User: The target is a bacterial toxin, or possibly one domain of it: MKPFNWNHIKNQQLIEDRQISFEDILFFIQKGRLLDDIEHPNKTKYLNQRVFVVEVDEYAYLVPYIESDNEIFLKTVIPSRKATKQYLGGKS

The starting design is a nanobody: QVQLVESGGGLVQAGGSLRLACIASGRTSSIRLMAWFRQAPGKEREFVAAITWIGGITYYGESVKGRFTISRDNAKNTVYLQMNRLKPEDTAVYFCAASKRVRAGNLGPSNFDFWGQGTQVTVSS

Predicted structure:
Amino acid sequence: MKPFNWNHIKNQQLIEDRQISFEDILFFIQKGRLLDDIEHPNKTKYLNQRVFVVEVDEYAYLVPYIESDNEIFLKTVIPSRKATKQYLGGKS
Amino acid sequence: QVQLVESGGGLVQAGGSLRLACIASGRTSSIRLMAWFRQAPGKEREFVAAITWIGGITYYGESVKGRFTISRDNAKNTVYLQMNRLKPEDTAVYFCAASKRVRAGNLGPSNFDFWGQGTQVTVSS
Repeated sequence: MKPFNWNHIKNQQLIEDRQISFEDILFFIQKGRLLDDIEHPNKTKYLNQRVFVVEVDEYAYLVPYIESDNEIFLKTVIPSRKATKQYLGGKS
Repeated sequence: QVQLVESGGGLVQAGGSLRLACIASGRTSSIRLMAWFRQAPGKEREFVAAITWIGGITYYGESVKGRFTISRDNAKNTVYLQMNRLKPEDTAVYFCAASKRVRAGNLGPSNFDFWGQGTQVTVSS
């Protein structure tokens, strides 16, 4: 399996601002909480970008990423009310 | 385009084992989920097992849970189906399928983008 990577400054910002880390995302993917893995809807602006949809504590997060030959690079972590409603049926 | 080629089918006695392989080629970087389906004569395609490309998360149909194991070779674009304790009712054409997304709550055949030609598995009593 390809290694996951990310910008460490961005990870620190996510921890400070949103109390979630890329390590948390990896943990929940490995626990089977990957709800979806889709191409980015805006292919023109975000060519070759994809999005994980991950459940963390009954809430859905969007995780844009880029896959290369050597790694899966996570861009950010976005909590999503819309995705929570769509994938989890409005739990919360 | 993605091409899927199955192998490993054949004739086996009840209680025996077979291992199917499916090799993906072409634009395989788009694959996020691979699966096995099966179809007996006169019946609809039945979901057997699936594995996510990222995370290695596995799913099984109820009729095969505990007897079949799906796995993926990370160095190859290959998925395997280990079929143990085979029964005559497992007789079917087994199809490899792949999807460009994971839709964990809906693993029906309409959600798969690419299909192989199938390999026959026949289980005799």

How does it sit on the target?

Model: The prediction cannot place it reliably, so there are no starting contacts to describe. Every structure and effect here comes from a computer model's assessment of the interface, not from measurement. Residues are numbered sequentially along each chain, without an antibody numbering scheme.

User: What do the nanobody mutations Gly55Val in CDR2 and Arg103Asn in CDR3 do together?

Model: Computed binding goes up sharply, and this mutant becomes the best design so far. It has a defined pose, with Val55 resting against target Ile29 and the backbone of Asn103 hydrogen bonding to target Asp36. Valine offers a nonpolar surface that glycine lacks, but the credit cannot be divided between the mutations.

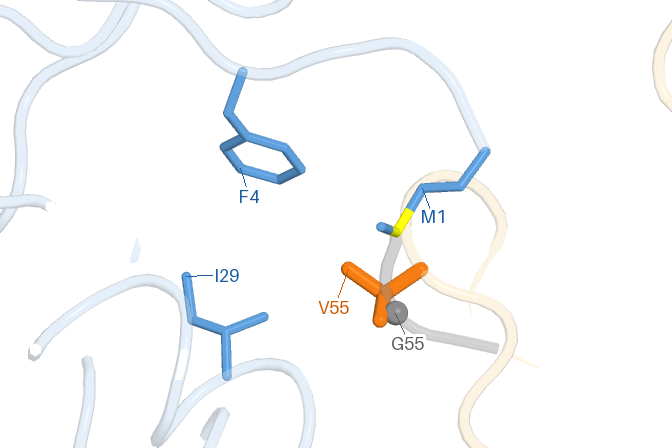
Gly55Val near target Met1, Phe4 and Ile29, with the old residue gray, the new one orange and target residues blue. The close-ups each come from a single predicted structure, whose polar contacts are dashed; some don't hold up in repeat predictions, and the text doesn't count them.

User: From there, what about Val55Met with Asn103Arg?

Model: That mutant comes out far behind in the prediction. Met55 reaches target Met1, Phe4 and Gln30 as well as Ile29, but binder Ile57 loses target Gly32 and Leu34. Arg103 only grazes target Leu35 and Asp36, without the backbone hydrogen bond. Either longer side chain could be disturbing the fit.

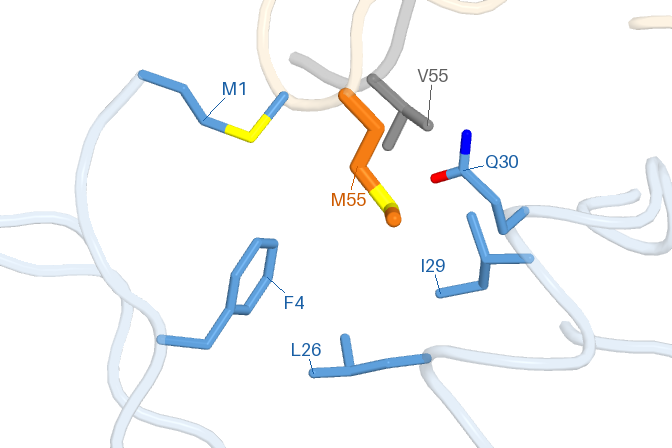
Val55Met beside target Met1, Phe4, Ile29 and Gln30.

User: And Val102His in CDR3?

Model: It brings a large predicted loss. Val102 lies against target Asp36 and Asp37 and hydrogen bonds to both through its backbone, whereas the mutant has no reliable pose. A bulkier ring may keep the loop from lying along this target strand.

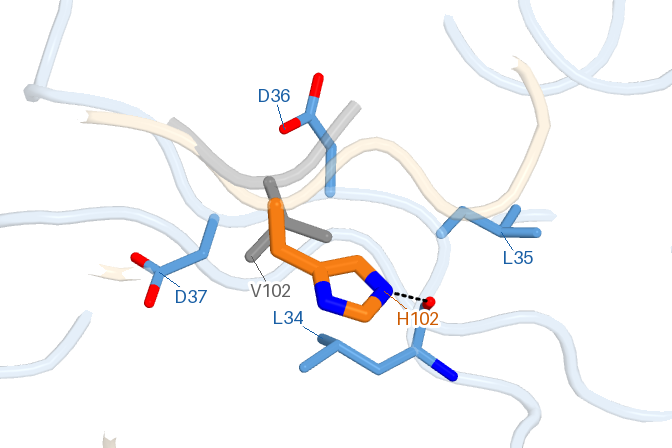
Val102His with target Leu34, Leu35, Asp36 and Asp37.

User: What happens with Ile57Leu in CDR2?

Model: It is predicted to improve binding and is carried forward. Both side chains touch target Gly32 and Leu34, so the contacts alone do not explain the gain. Leucine is similarly nonpolar but branches farther from the backbone, which may suit this patch better.

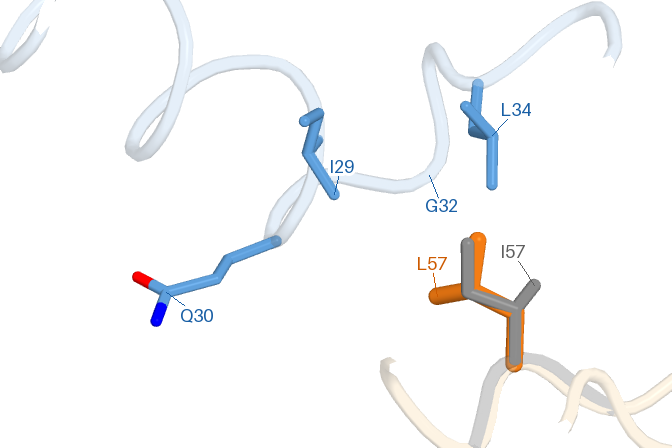
Ile57Leu near target Ile29, Gln30, Gly32 and Leu34.

User: How about Lys100Tyr with Asn103Arg, both in CDR3?

Model: Computed binding goes down steeply. Tyr100 keeps the backbone hydrogen bond to target Arg50, while Arg103 again loses the one to target Asp36 and just brushes that strand. This casts suspicion on Arg103, though no mutant isolates it.

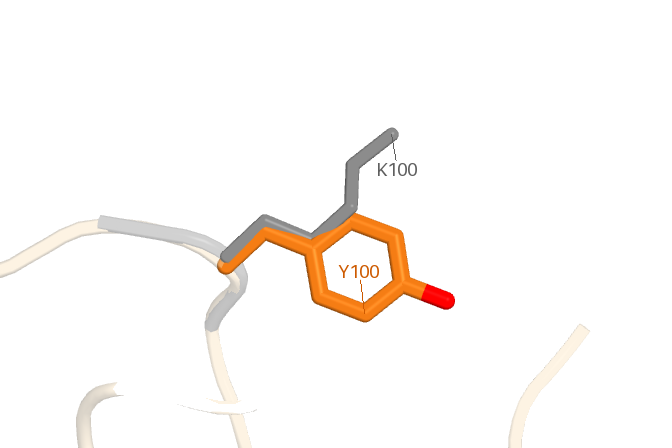
Lys100Tyr, with no target residue close enough to draw.

User: What about Ser29Thr in CDR1 with Arg101Tyr in CDR3?

Model: The pair comes out behind in the prediction. Tyr101 still lies against target Ile38 but, being uncharged, cannot replace arginine's salt bridge to target Asp36. Binder Thr29 also loses serine's faint contact with target Glu67, so either mutation may contribute.

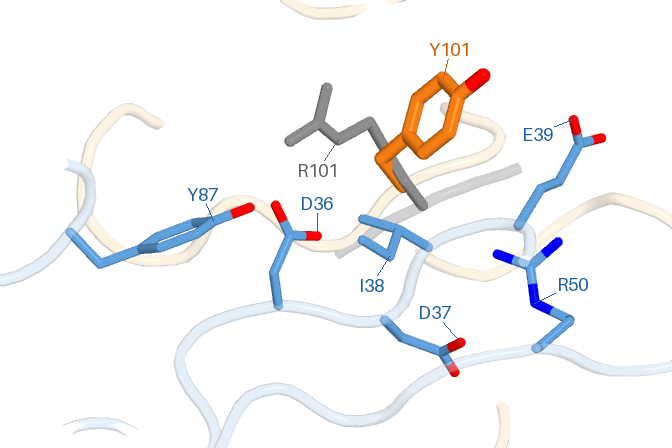
Arg101Tyr among target Asp36, Ile38, Arg50 and Tyr87.

User: And binder Ser29Asp alone?

Model: It is predicted to impair binding. Serine's light touch on target Glu67 disappears, and aspartate finds no lasting partner. Charge repulsion is possible, but neutral threonine loses that contact too, so serine's small size may be what matters.

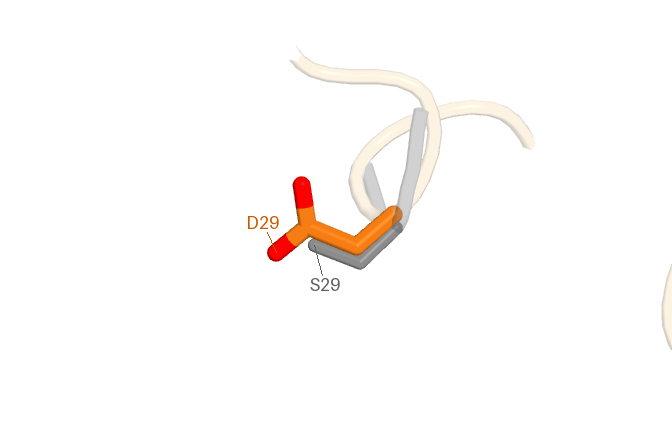
Ser29Asp, with no target residue within drawing range.

User: What does Leu57Arg do?

Model: The predicted loss is large. Leucine covers target Gly32 and Leu34, and with arginine the nanobody can no longer be placed with confidence. A long, charged side chain probably makes a poor partner for this nonpolar patch.

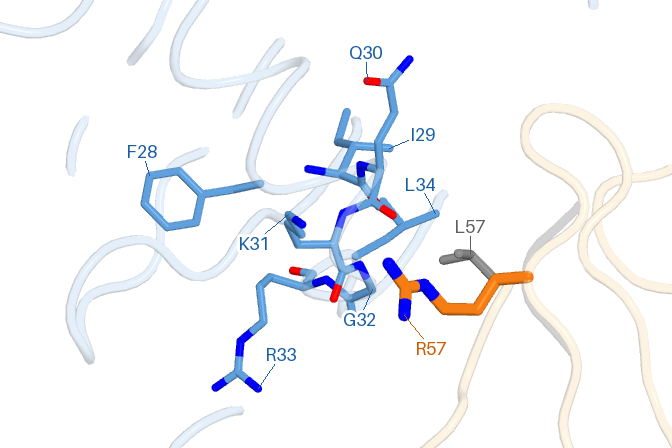
Leu57Arg laid onto the earlier design's pose, near target Ile29, Lys31, Gly32, Arg33 and Leu34.

User: How do Val55Leu and Tyr59Leu fare together in CDR2?

Model: They come out far behind in the prediction, with no dependable pose. Beforehand, Val55 meets target Ile29 and Tyr59 skims target Leu34. Leucine keeps position 55 nonpolar, so shape may be at fault, but removing the aromatic ring at 59 could also be responsible.

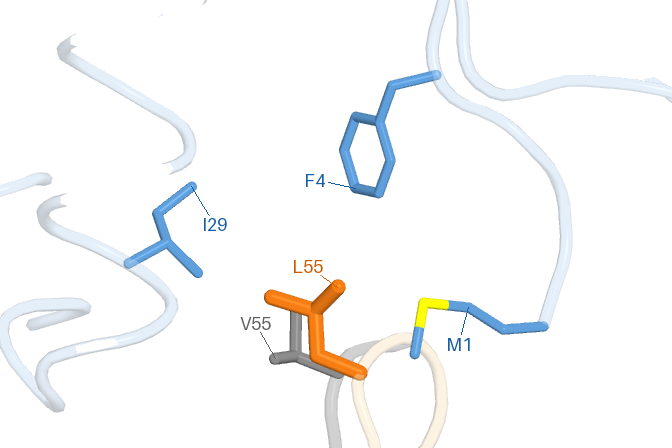
Val55Leu with target Met1, Phe4 and Ile29.

User: What about Arg101Ser?

Model: Computed binding goes down. Arginine pairs with target Asp36 and leans on Ile38, while serine makes only glancing contact with these and target Asp37 and Arg50. Both serine and tyrosine give up the salt bridge, which suggests that a long, positive side chain is useful here.

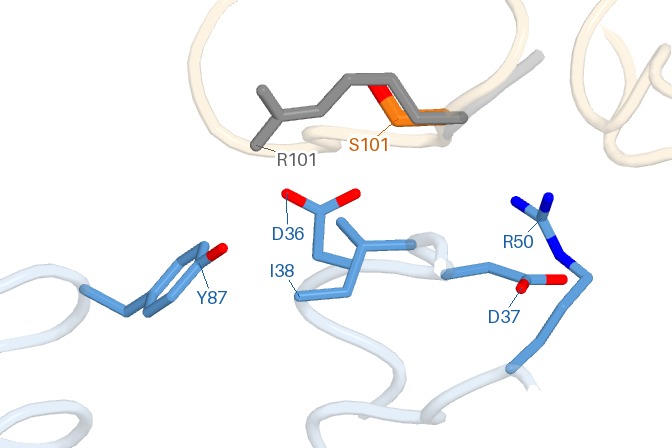
Arg101Ser near target Asp36, Asp37, Ile38, Arg50 and Tyr87.

User: And Leu57His?

Model: It is predicted to impair binding severely. Leucine's fit against target Gly32 and Leu34 gives way to an uncertain pose. As with arginine, a more polar side chain of a different shape seems unsuited to this spot.

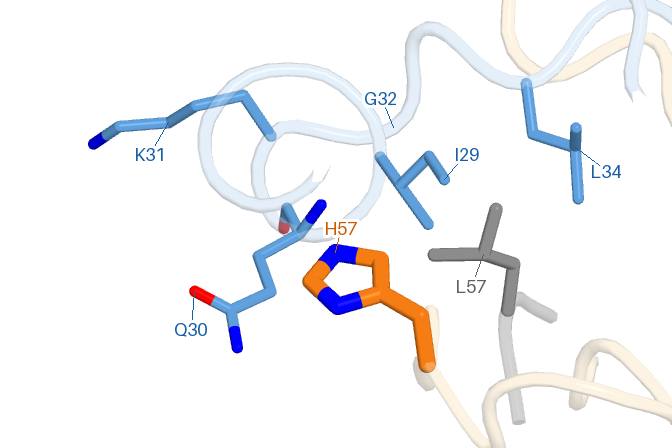
Leu57His beside target Ile29, Gln30, Gly32 and Leu34.

User: What does Ser99Arg in CDR3 do?

Model: It gives a predicted gain and joins Val55, Leu57 and Asn103 in the best design so far. Neither serine nor arginine here touches the target consistently, but binder Arg101 gains a hydrogen bond to target Tyr87. The effect may be indirect, through the way the loop presents its other residues.

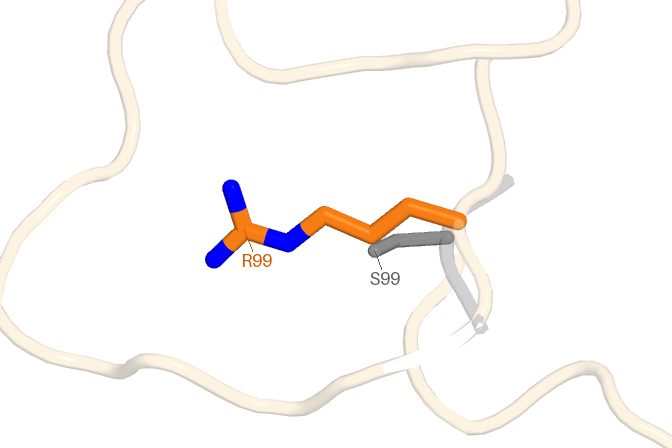
Ser99Arg, with no target residue near enough to show.

User: How about Ala104Lys, farther along that loop?

Model: This mutant comes out behind in the prediction. Lysine keeps alanine's backbone pairing with target Leu35, adds packing against that residue and hydrogen bonds to the backbone of target Gly32. These contacts do not explain the loss, although confining a flexible, charged side chain may carry a cost.

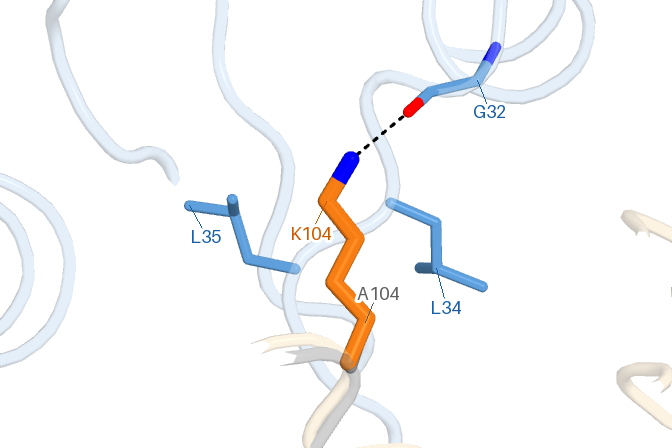
Ala104Lys with target Gly32, Leu34 and Leu35.

User: What happens with Arg32Met in the binder's CDR1?

Model: Computed binding goes down a long way. Arg32 forms salt bridges with target Asp37 and Glu67, hydrogen bonds to Tyr65, and lies against Asp37 and the like-charged Arg50. Methionine retains only the packing against Asp37. Contacts elsewhere rearrange too, with binder Val55 gaining target Phe52 and binder Lys100 losing its bond to target Arg50. Arginine's charged tip probably anchors the wider interface.

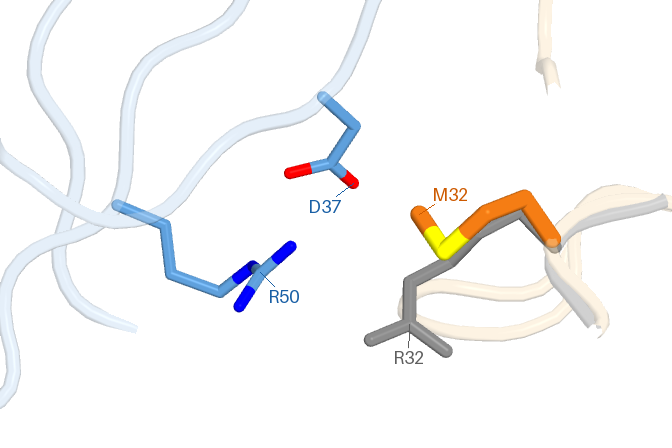
Arg32Met near target Asp37 and Arg50, with the old binder laid onto the new pose.

User: And Ser30Lys in CDR1 with Val55Ile?

Model: Together they cause a large predicted loss. Binder Lys30 loses serine's slight contact with target Arg50, and Ile55 meets target Phe52 and Ile72 instead of Ile29. Repulsion between lysine and Arg50, or a displaced CDR2, could account for this, but the effects cannot be separated.

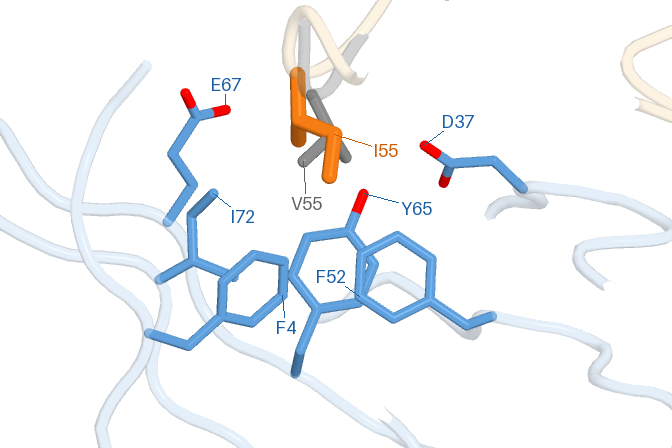
Val55Ile near target Phe4, Phe52, Tyr65 and Ile72, with the old binder laid onto the new pose.

User: What about binder Ser29Arg with Ile54Asn in CDR2?

Model: The mutant falls far behind in the prediction, and its pose shifts. Ile54's nonpolar contact with target Ile72 is replaced by Asn54 against target Arg50, while Arg29 loses serine's touch on target Glu67. Binder Val55 gains target Phe52, Tyr65 and Ile72, but binder Arg32 loses its salt bridge to target Asp37. The new packing apparently cannot make up for the disruption.

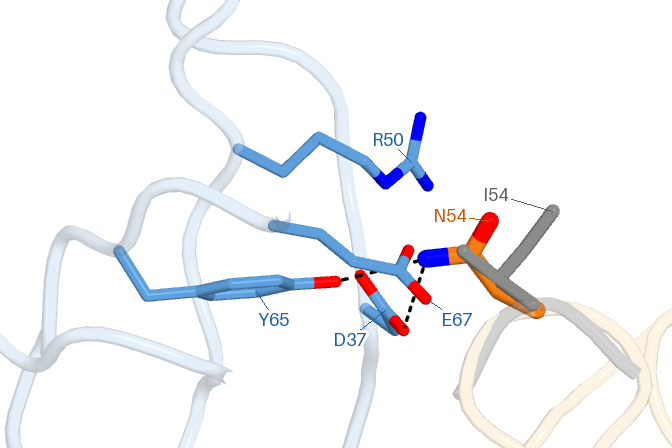
Ile54Asn near target Asp37, Arg50, Tyr65 and Glu67, with the old binder laid onto the new pose.

User: How does Phe112Met in CDR3 fare?

Model: Computed binding is essentially unchanged, and Phe112 stays. Neither side chain has a persistent target contact, which may be why exchanging one nonpolar residue for another matters so little.

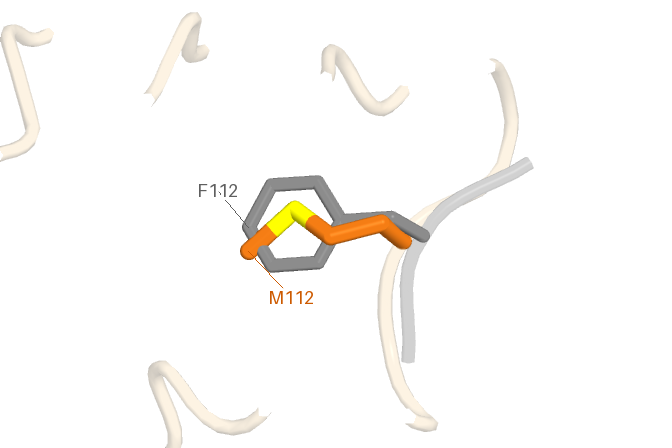
Phe112Met, with no target residue close enough to appear.

User: What do binder Arg32Gln and Leu57Met do together?

Model: They are predicted to impair binding greatly. Neutral Gln32 only skims target Asp37 and Arg50, without arginine's salt bridges. The pose moves, taking Met57 from target Gly32 and Leu34 to Met1, Phe4, Ile29 and Gln30, while binder Ile54 and Val55 change partners. Arg32Met suggests that losing arginine could be enough, so the share due to Met57 is unknown.

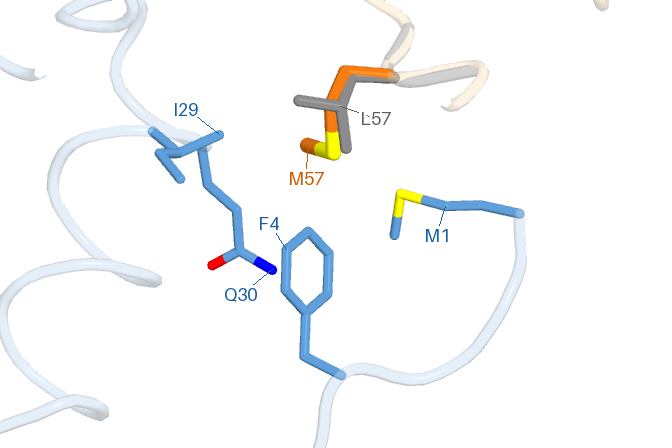
Leu57Met near target Met1, Phe4, Ile29 and Gln30, with the old binder laid onto the new pose.

User: And Ile54Arg?

Model: Computed binding goes down sharply. Isoleucine sits against target Ile72, whereas the arginine mutant has no trustworthy placement. Along with the asparagine mutant, this suggests a preference for a nonpolar side chain at 54.

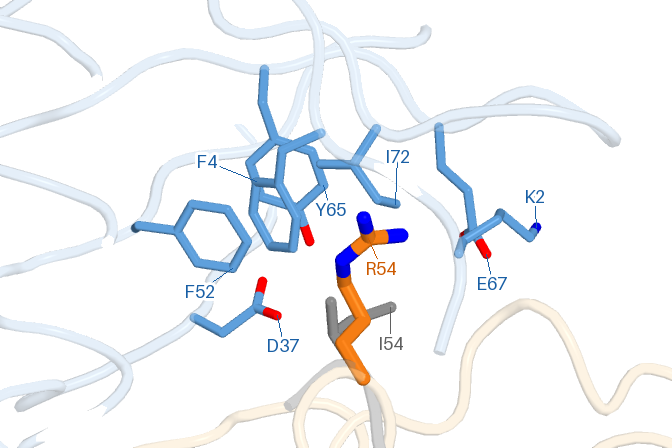
Ile54Arg laid onto the earlier design's pose, near target Phe52, Tyr65, Glu67 and Ile72.

User: Which design is best overall?

Model: The one carrying Gly55Val, Ile57Leu, Ser99Arg and Arg103Asn comes out far ahead of the start in the prediction, with a confidently modelled interface. Whether it really binds is unknown.

Its sequence is: QVQLVESGGGLVQAGGSLRLACIASGRTSSIRLMAWFRQAPGKEREFVAAITWIVGLTYYGESVKGRFTISRDNAKNTVYLQMNRLKPEDTAVYFCAARKRVNAGNLGPSNFDFWGQGTQVTVSS

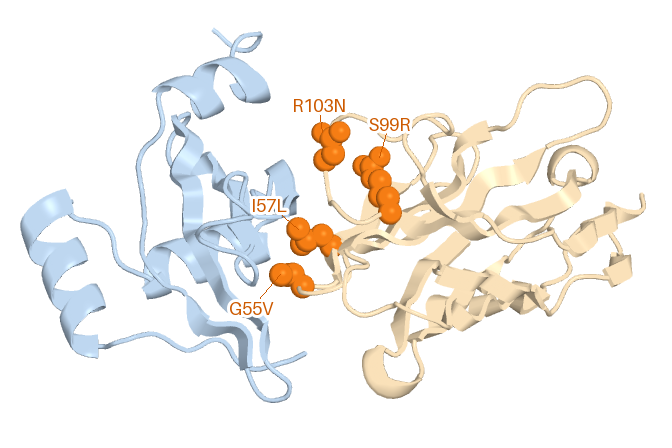
The final complex, with the target pale blue, the binder pale orange and side chains that differ from the start as orange spheres.

User: What does this target want from a binder?

Model: The predictions favor two arginines facing its acidic residues. Binder Arg32 engages target Asp37, Glu67 and Tyr65, while binder Arg101 reaches target Asp36, Ile38 and Tyr87. In CDR2 they favor branched, nonpolar side chains, with Ile54 on target Ile72, Val55 on target Ile29, and Leu57 on target Gly32 and Leu34.

Much of CDR3's modelled grip comes from its backbone, with Lys100 bonding to target Arg50, and Val102, Asn103 and Ala104 following the target strand from Leu35 to Asp37. Compact side chains appear to suit 102 to 104, and Arg99 seems to help indirectly.

The predictions argue against removing the charge at binder 32 or 101, putting polar or charged residues at 54 or 57, and adding bulk at 29, 102 or 104. Arginine at 103 and residues larger than valine at 55 also look unfavorable, though that evidence comes only from paired mutations. Above all, they favor preserving this arrangement, since extra contacts alone do not ensure a predicted gain.